Student: A phenylalanine sits among lysines and glutamines on a helix of our target, the NIPSNAP family protein from Bowmanella denitrificans.

The target sequence is MTITCFIRYRLDPAKLDSFRLYAQNWAQIIPACGGQLVGYFLPYEGCNVEGFGLISFASLAEYEAYRQRLKQDPAAKQNFKFAQQEGFILAEYRTFLEAEAQSYLSLVSAGQANDCRHL

The starting antibody Fv is VH: EVQLVESGPSLVKPSQTLSLTCSVTGDSITSGYWNWIRKFPGNKLEFMGYINPFGYTYYKPSLKSRISITRDTSKNQYFLQLNSVTAEDTATYYCARTSINLIKSATIVSYWGQGTSVTVSS VL: DIQMTQTTSSLSASLGDGITISCRASQDVDDFLNWYQQKPDGTVKLLIYYASRLESGVPSRFSGSGSGTDYSLTISNLEQEDIATYFCQQFDTASQTFGGGTKLEIK

The two are predicted to dock like this:
């Protein structure tokens, strides 16, 4: 069973480039701490104040272990301070969802045979 | 290798604006955080501010009303402008680049220029 | 601003000795602390970042330790090239601050 932490960010639209850098930093940090990063998603068309981050885990127990590793990781601590100092995140909301197994494509397996741009 | 060279006047009169240039080679100024740091007589160091890869600036609060940091990406240069100087602004001025040892947004400074001495006097 | 205090402004030691330089912060800086070396010619070099991590190219006789408000730089097996002023810097806040420096002399 796959659990996905769905993070919704309310962003300062004048600072989206800083949020992009924040997301790039997480791309290295989150896997090193045991999270399966699905992706970060930035505003593109329409709403200019919402971004999203999706991280998957095999269980809530693995999520809890990941949170402990994150709290101790120097790069994670500094990415958090970067966000605090530059102020591009105005609010953050988290929802934990069960991934439906037949619709869920991991980034490791999705690149070649199963790419479908119409979903 | 990243190299930073400060240039500008060595003498500025009180109430005038101090303007310095940092010329950068070996890296693009859009790839990191670029700082101004000064060393007073008596060897005290003061962080003044930085410009980030996207052109956003941070200034030390005590300087915020008088400082401006800008860049010219086509010349690979960034600049310090400090308005309304007094004798207390006499210092050696360094430009400096952050390292990416933890994350790209880190303020860990690892590349320093040689410094340029500026005296503020009548 | 966070005050960074290096109470020892000058140290003398012999070649081959070990020394420890102390740095105290006015509040917890959560290991966001660097150590720099300024040679007599004015050049500045990062030695230690994040309290204890050795910068690339820095000899292993340099080490950093501490946590919270109290941090130390240790130099073992002193060499002539270690004549310099050493200073700490906190980067826990965007308004970073430096210690006053500790000058090392080899006798």
């Amino acid at each position: 069973m796959t659990i996905t932490c769905f993070i919704r960010y309310r962003l300062d639209p004048a600072k989206l480039d800083s949020f992009r850098l924040y997301a790039q930093n997480w791309a290295q940090i989150i896997p090193a701490c045991g999270g399966q990063l699905v992706g970060y998603f930035l505003p593109y068309e329409g709403c200019n104040v919402e971004g999203f981050g999706l991280i998957s885990f095999a269980s809530l127990a693995e999520y809890e272990a990941y949170r402990q590793r994150l709290k101790q990781d120097p790069a994670a601590k500094q990415n958090f301070k970067f966000a605090q100092q530059e102020g591009f995140i105005l609010a953050e909301y988290r929802t934990f969802l069960e991934a439906e197994a037949q619709s869920y494509l991991s980034l490791v397996s999705a690149g070649q045979a199963n790419d479908c741009r119409h979903l | 290798e990243v190299q930073l060279v400060e240039s500008g006047p060595s003498l500025v009169k009180p109430s005038q604006t101090l303007s310095l240039t940092c010329s950068v080679t070996g890296d693009s100024i859009t790839s990191g955080y670029w700082n101004w740091i000064r060393k007073f007589p008596g060897n005290k160091l003061e962080f003044m501010g930085y410009i980030n890869p996207f052109g956003y600036t941070y200034y030390k609060p005590s300087l915020k009303s008088r400082i401006s940091i800008t860049r010219d990406t086509s010349k690979n240069q960034y600049f310090l402008q400090l308005n309304s100087v007094t004798a207390e602004d006499t210092a050696t001025y360094y430009c400096a680049r952050t390292s990416i040892n933890l994350i790209k947004s880190a303020t860990i400074v690892s590349y320093w220029g040689q410094g340029t001495s500026v005296t503020v006097s009548s | 601003d966070i005050q960074m205090t290096q109470t020892t402004s000058s140290l003398s030691a012999s070649l081959g000795d070990g020394i420890t330089i102390s740095c105290r912060a006015s509040q917890d800086v959560d290991d966001f602390l660097n150590w720099y070396q300024q040679k007599p010619d004015g050049t500045v070099k990062l030695l230690i970042y994040y309290a204890s991590r050795l910068e690339s190219g820095v000899p292993s006789r340099f080490s950093g330790s501490g946590s919270g408000t109290d941090y130390s730089l240790t130099i073992s097996n002193l060499e002539q090239e270690d004549i310099a002023t050493y200073f700490c810097q906190q980067f826990d806040t965007a308004s970073q601050t430096f210690g006053g420096g500790t000058k090392l002399e080899i006798k």

How do I read the results?

Tutor: Every structure and outcome here is computed, not measured. H: and L: mark the antibody's heavy and light chains, each numbered sequentially. Unprefixed residues, like that phenylalanine, Phe82, are the target's. Each round is compared with the reference, the best design so far.

Student: Is H:S105M/L:Y50I tolerated without loss of affinity?

Tutor: No, predicted affinity falls. H:Ser105 only grazes Gln78, while L:Tyr50 packs against Pro74 and hydrogen-bonds to Lys77. Isoleucine cannot make that bond, but the variant has no reliable pose, so either mutation could be responsible.

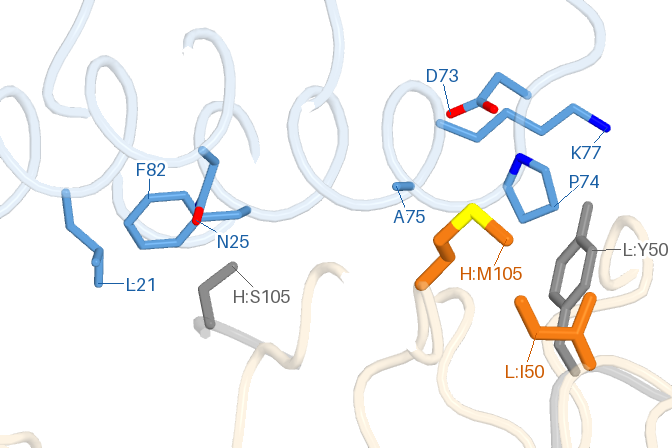
H:S105M/L:Y50I overlaid on the reference pose near Pro74 and Lys77, with old side chains gray, new ones orange and target residues blue. Dashes in these pictures mark polar contacts in a single prediction; only those that persist from model to model count as bonds in the text.

Student: Should H:L102I/H:A106V be avoided?

Tutor: No, it boosts predicted binding and becomes the reference. In CDR-H3, H:Leu102 only brushes Ala75 and Gln78, whereas isoleucine packs against both, plus Asn25, Asn79 and Phe82. Position 106 touches Gln78 lightly either way. Tighter packing may help, though the mutations share the credit.

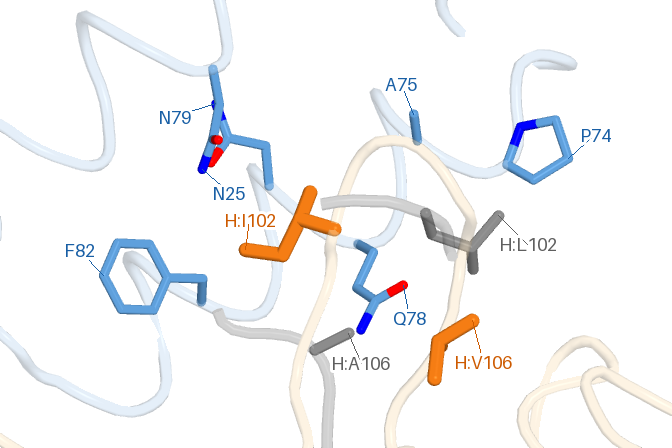
H:L102I/H:A106V near Asn25, Ala75, Gln78 and Phe82.

Student: What would you expect L:D30G/L:F32V to do to binding?

Tutor: Probably weaken it. In CDR-L1, L:Asp30 forms a salt bridge with Lys77, and L:Phe32 lies against Lys77, Gln78 and Lys81. No dependable pose emerges, plausibly because both the charge and the broad ring are gone.

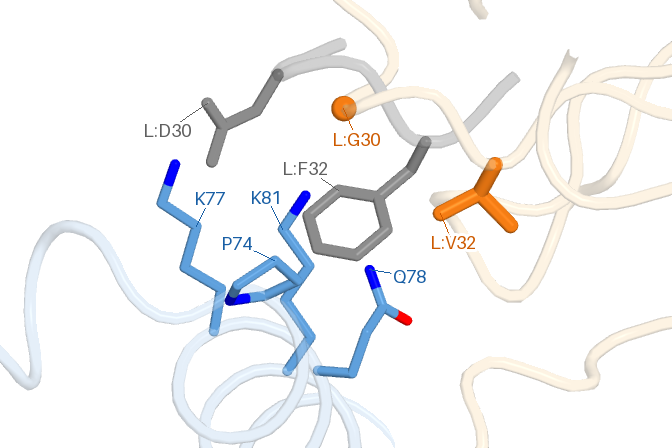
L:D30G/L:F32V beside Lys77, Gln78 and Lys81.

Student: Is L:F32R/L:D92P tolerated?

Tutor: No, predicted affinity drops sharply, and the pose is uncertain. Arginine puts positive charge where the ring meets two lysines, and proline removes the salt bridge from L:Asp92 to Lys81. Both changes seem ill suited to this positive patch.

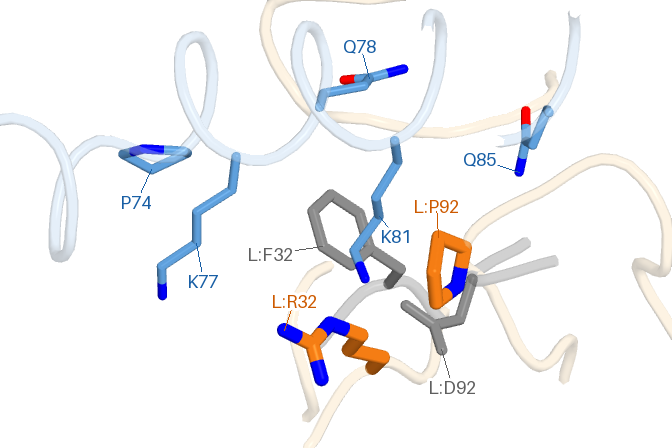
L:F32R/L:D92P overlaid on the reference pose near Lys77 and Lys81.

Student: Should H:I102V be avoided?

Tutor: Not necessarily; it's predicted to be about neutral. Valine still packs against Asn25, Gln78 and Asn79, but no longer against Ala75 or Phe82, so those two contacts look dispensable here. The reference keeps isoleucine.

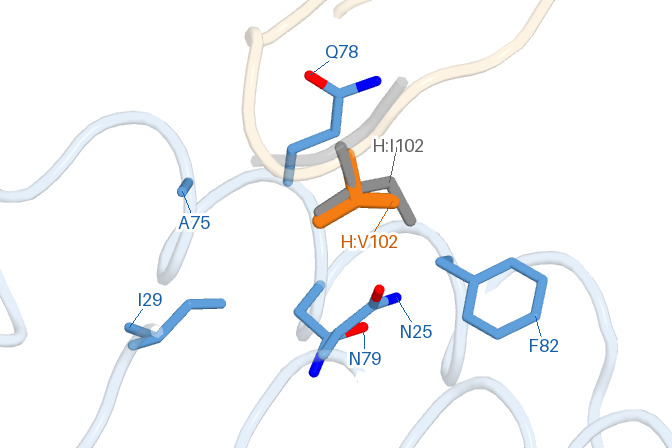
H:I102V among Asn25, Ala75, Gln78, Asn79 and Phe82.

Student: What might H:I102N/H:S105T do?

Tutor: Probably weaken binding greatly. H:Ile102 nestles between Asn25 and the Ala75 to Phe82 stretch, while H:Ser105 skims Pro74, Ala75 and Gln78. Burying a polar amide at 102 may be costly, but without a reliable pose I can't exclude the threonine.

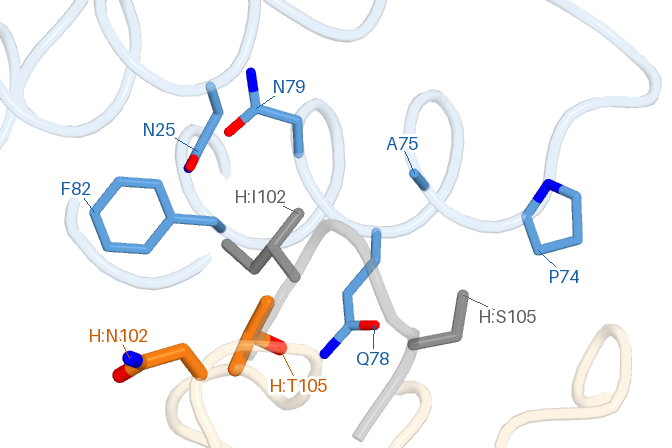
H:I102N/H:S105T overlaid on the reference pose near Asn25, Ala75 and Gln78.

Student: Does affinity survive H:Y33L?

Tutor: No, it is predicted to fall, with no convincing pose. H:Tyr33, in CDR-H1, only brushes Phe82 and Glu86 in the reference, which explains little. It does hydrogen-bond to Glu86 in the starting design, something leucine's side chain cannot do.

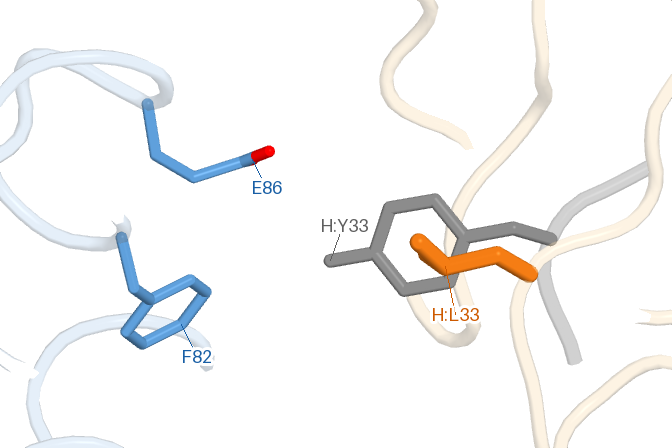
H:Y33L beside Phe82 and Glu86.

Student: Should I avoid L:D92N?

Tutor: Not necessarily; modelled binding is about the same, and the reference stands. This CDR-L3 aspartate packs against Lys81 and forms a salt bridge with it. Asparagine offers a hydrogen bond instead, which apparently suffices.

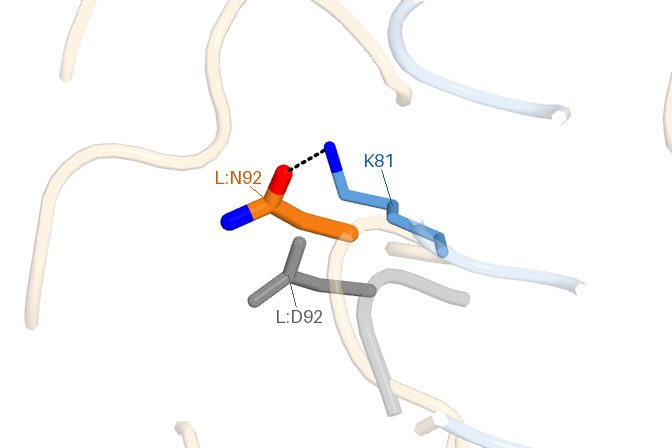
L:D92N beside Lys81.

Student: What do you expect from L:D30R?

Tutor: Probably much weaker binding. The salt bridge to Lys77 is no longer possible, and no trustworthy pose remains. The likely cause is a positive side chain facing a positive lysine.

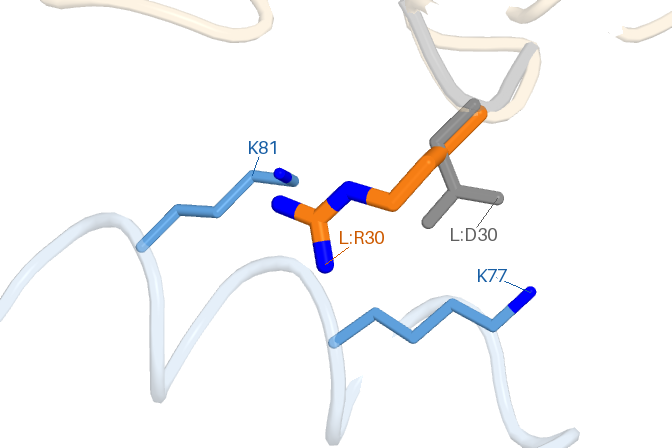
L:D30R overlaid on the reference pose near Lys77 and Lys81.

Student: Is H:I103Y/L:Y50W tolerated?

Tutor: No, the predicted loss is large. H:Ile103 rests against Asn25, Gln28 and Ile29, and L:Tyr50 against Pro74. Both replacements are bulkier and may crowd the interface, though the pose is too uncertain to tell.

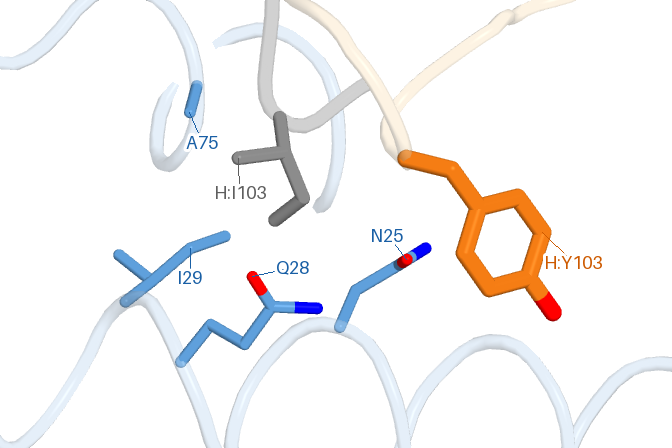
H:I103Y overlaid on the reference pose near Asn25, Gln28 and Ile29.

Student: Should H:Y56N be avoided?

Tutor: No, predicted binding improves, giving a new reference. In CDR-H2, H:Tyr56 packs against the loop residues Ala14 and Lys15 and hydrogen-bonds to the Ala14 backbone. Asparagine hardly reaches either, so the contacts don't explain the gain.

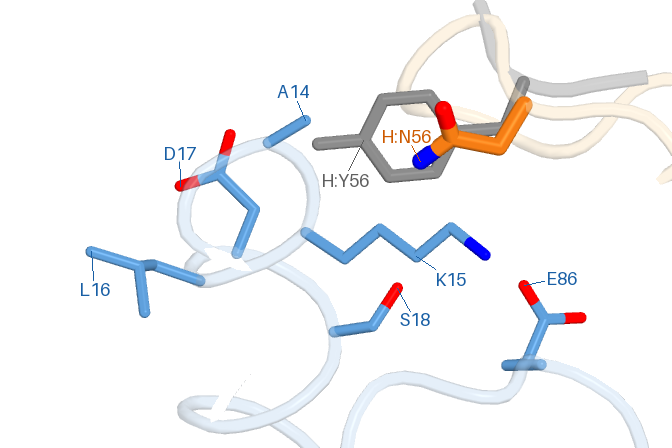
H:Y56N beside Ala14 and Lys15.

Student: How would L:D92E/L:Q96R affect binding?

Tutor: Probably strengthen it, so both carry forward. Glutamate keeps the Lys81 salt bridge, trading a backbone hydrogen bond for packing. L:Gln96 has no lasting target contact, while arginine just reaches Gln85. Elsewhere, H:Tyr33 gains a hydrogen bond to Glu86 and H:Thr107 loses one to Gln78. No single change clearly accounts for the result.

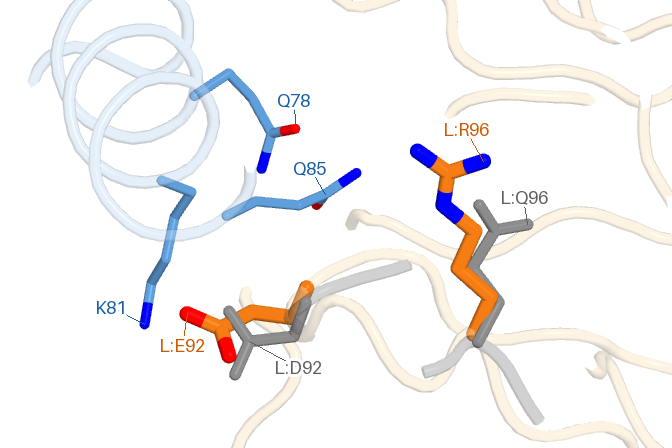
L:D92E/L:Q96R near Gln78, Lys81 and Gln85.

Student: Is H:I102L/L:E92D/L:S95L tolerated?

Tutor: Yes, predicted affinity even improves, making this the reference. The restored H:Leu102 keeps isoleucine's packing against Asn25, Ala75 and Gln78 and adds Asn79, so isoleucine is evidently not essential. L:Asp92 retains the Lys81 salt bridge and adds a backbone hydrogen bond to Gln85. Position 95 makes no persistent target contact before or after, and the three contributions can't be separated.

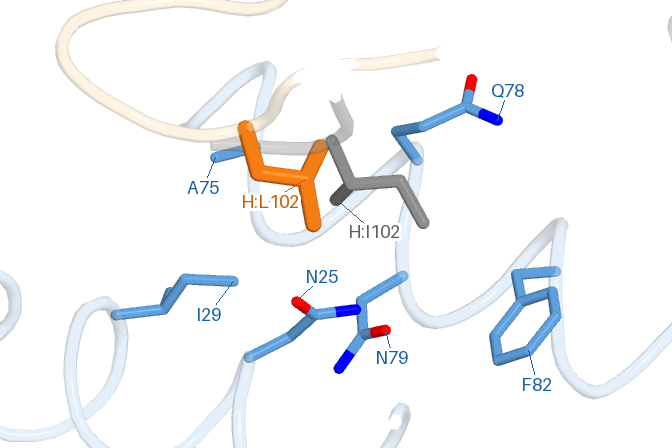
H:I102L among Asn25, Ala75, Gln78 and Asn79.

Student: Should H:L102D/L:R53K/L:F91W be avoided?

Tutor: Yes, predicted binding drops. Aspartate gives up leucine's packing and merely grazes Gln78. L:Lys53 brushes Pro74 as arginine does, and L:Trp91 keeps the backbone hydrogen bond to Gln85 while adding packing against Gln78. H:Ile103 moves onto Asn25, Ala75 and Gln78, but H:Tyr50, H:Ile100 and H:Val106 lose packing. I suspect the charge at 102, though it isn't tested alone.

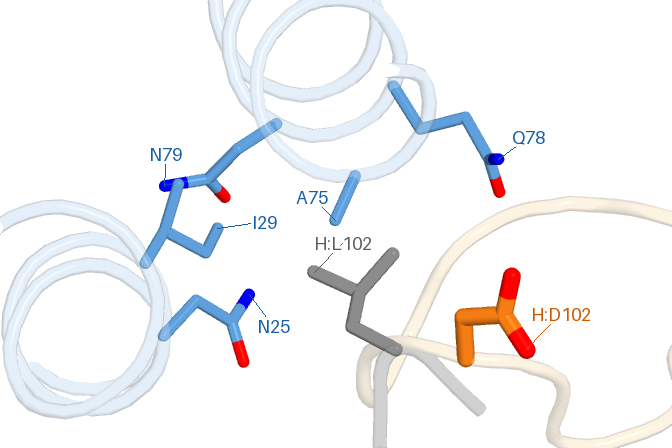
H:L102D near Asn25, Ala75, Gln78 and Asn79.

Student: What would H:F54G/L:V29I do?

Tutor: Probably weaken binding severely. The CDR-H2 ring of H:Phe54 covers Asp17, Ser18 and Leu21, while glycine scarcely touches Asp17. Neither residue at L:29 makes lasting target contact. The pose shifts: H:Tyr33 finds Ser18 and Phe82, and H:Val106 swaps Pro74 for Phe82, while H:Ile100 and H:Leu102 stop packing against Gln78. The ring may be an anchor.

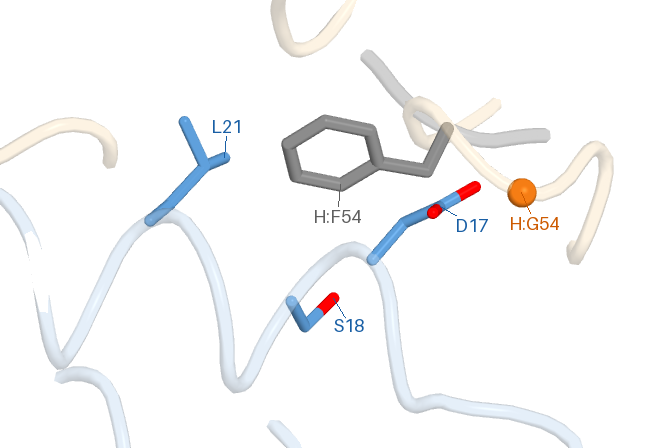
H:F54G beside Asp17, Ser18 and Leu21.

Student: Is H:F54G/H:I103T tolerated?

Tutor: No, predicted affinity again falls steeply, this time without a credible pose. H:Ile103 only skims Gln28 in the reference, so the missing ring, common to both glycine variants, is the likelier cause.

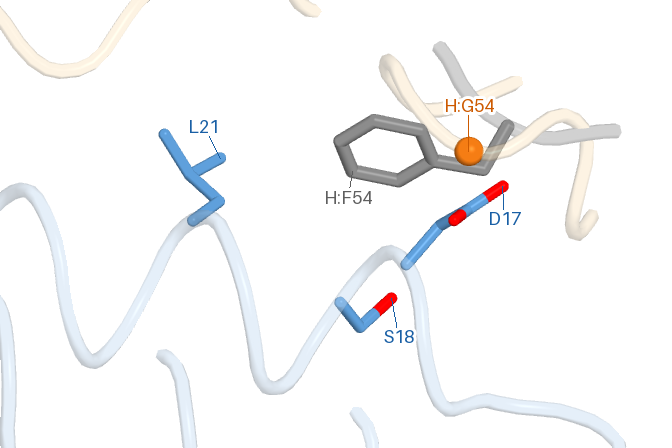
H:F54G near Asp17, Ser18 and Leu21.

Student: Which design comes out best?

Tutor: The one from round 13, which differs from the start by H:Y56N/H:A106V/L:S95L/L:Q96R. Its predicted binding is far better than the starting design's, with moderate confidence in the interface.

Its sequence is VH: EVQLVESGPSLVKPSQTLSLTCSVTGDSITSGYWNWIRKFPGNKLEFMGYINPFGNTYYKPSLKSRISITRDTSKNQYFLQLNSVTAEDTATYYCARTSINLIKSVTIVSYWGQGTSVTVSS VL: DIQMTQTTSSLSASLGDGITISCRASQDVDDFLNWYQQKPDGTVKLLIYYASRLESGVPSRFSGSGSGTDYSLTISNLEQEDIATYFCQQFDTALRTFGGGTKLEIK

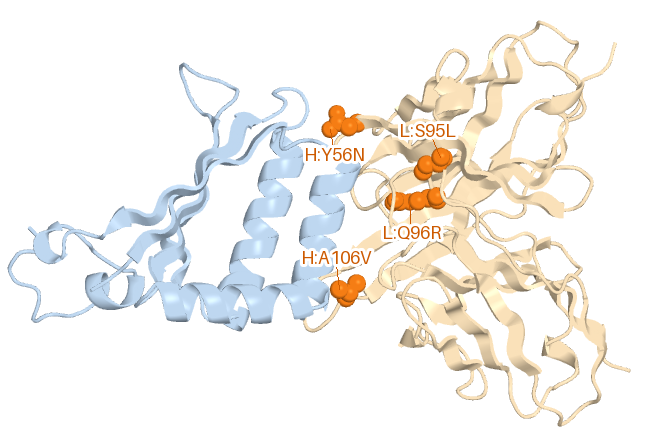
The whole final complex, with the target pale blue, the binder pale orange and side chains differing from the start as orange spheres.

Student: So what does this target want?

Tutor: The predictions favor an aliphatic side chain at H:102, whether leucine, isoleucine or valine, against Asn25, Gln78 and Asn79. Beside it, H:Ile100 packs against Gln78, and H:Val106 against Pro74 and Ala75. They favor keeping the rings of H:Phe54 over Leu21, L:Phe32 along Lys77, Gln78 and Lys81, and L:Tyr50 on Pro74, though these are only changed in combinations.

Lys77 appears to want an acid at L:30, while Lys81 accepts an acid or asparagine at L:92. In the final model, H:Tyr33, H:Tyr50 and H:Asn52 hydrogen-bond to Glu86, and L:Arg96 and backbone bonds at L:91 and L:92 hold Gln85. At H:56, asparagine is preferred to tyrosine.

The predictions argue against positive charge facing the lysines and leucine at H:33 and, more tentatively, against polar residues at H:102, glycine at H:54 and extra bulk at H:103 and L:50 together.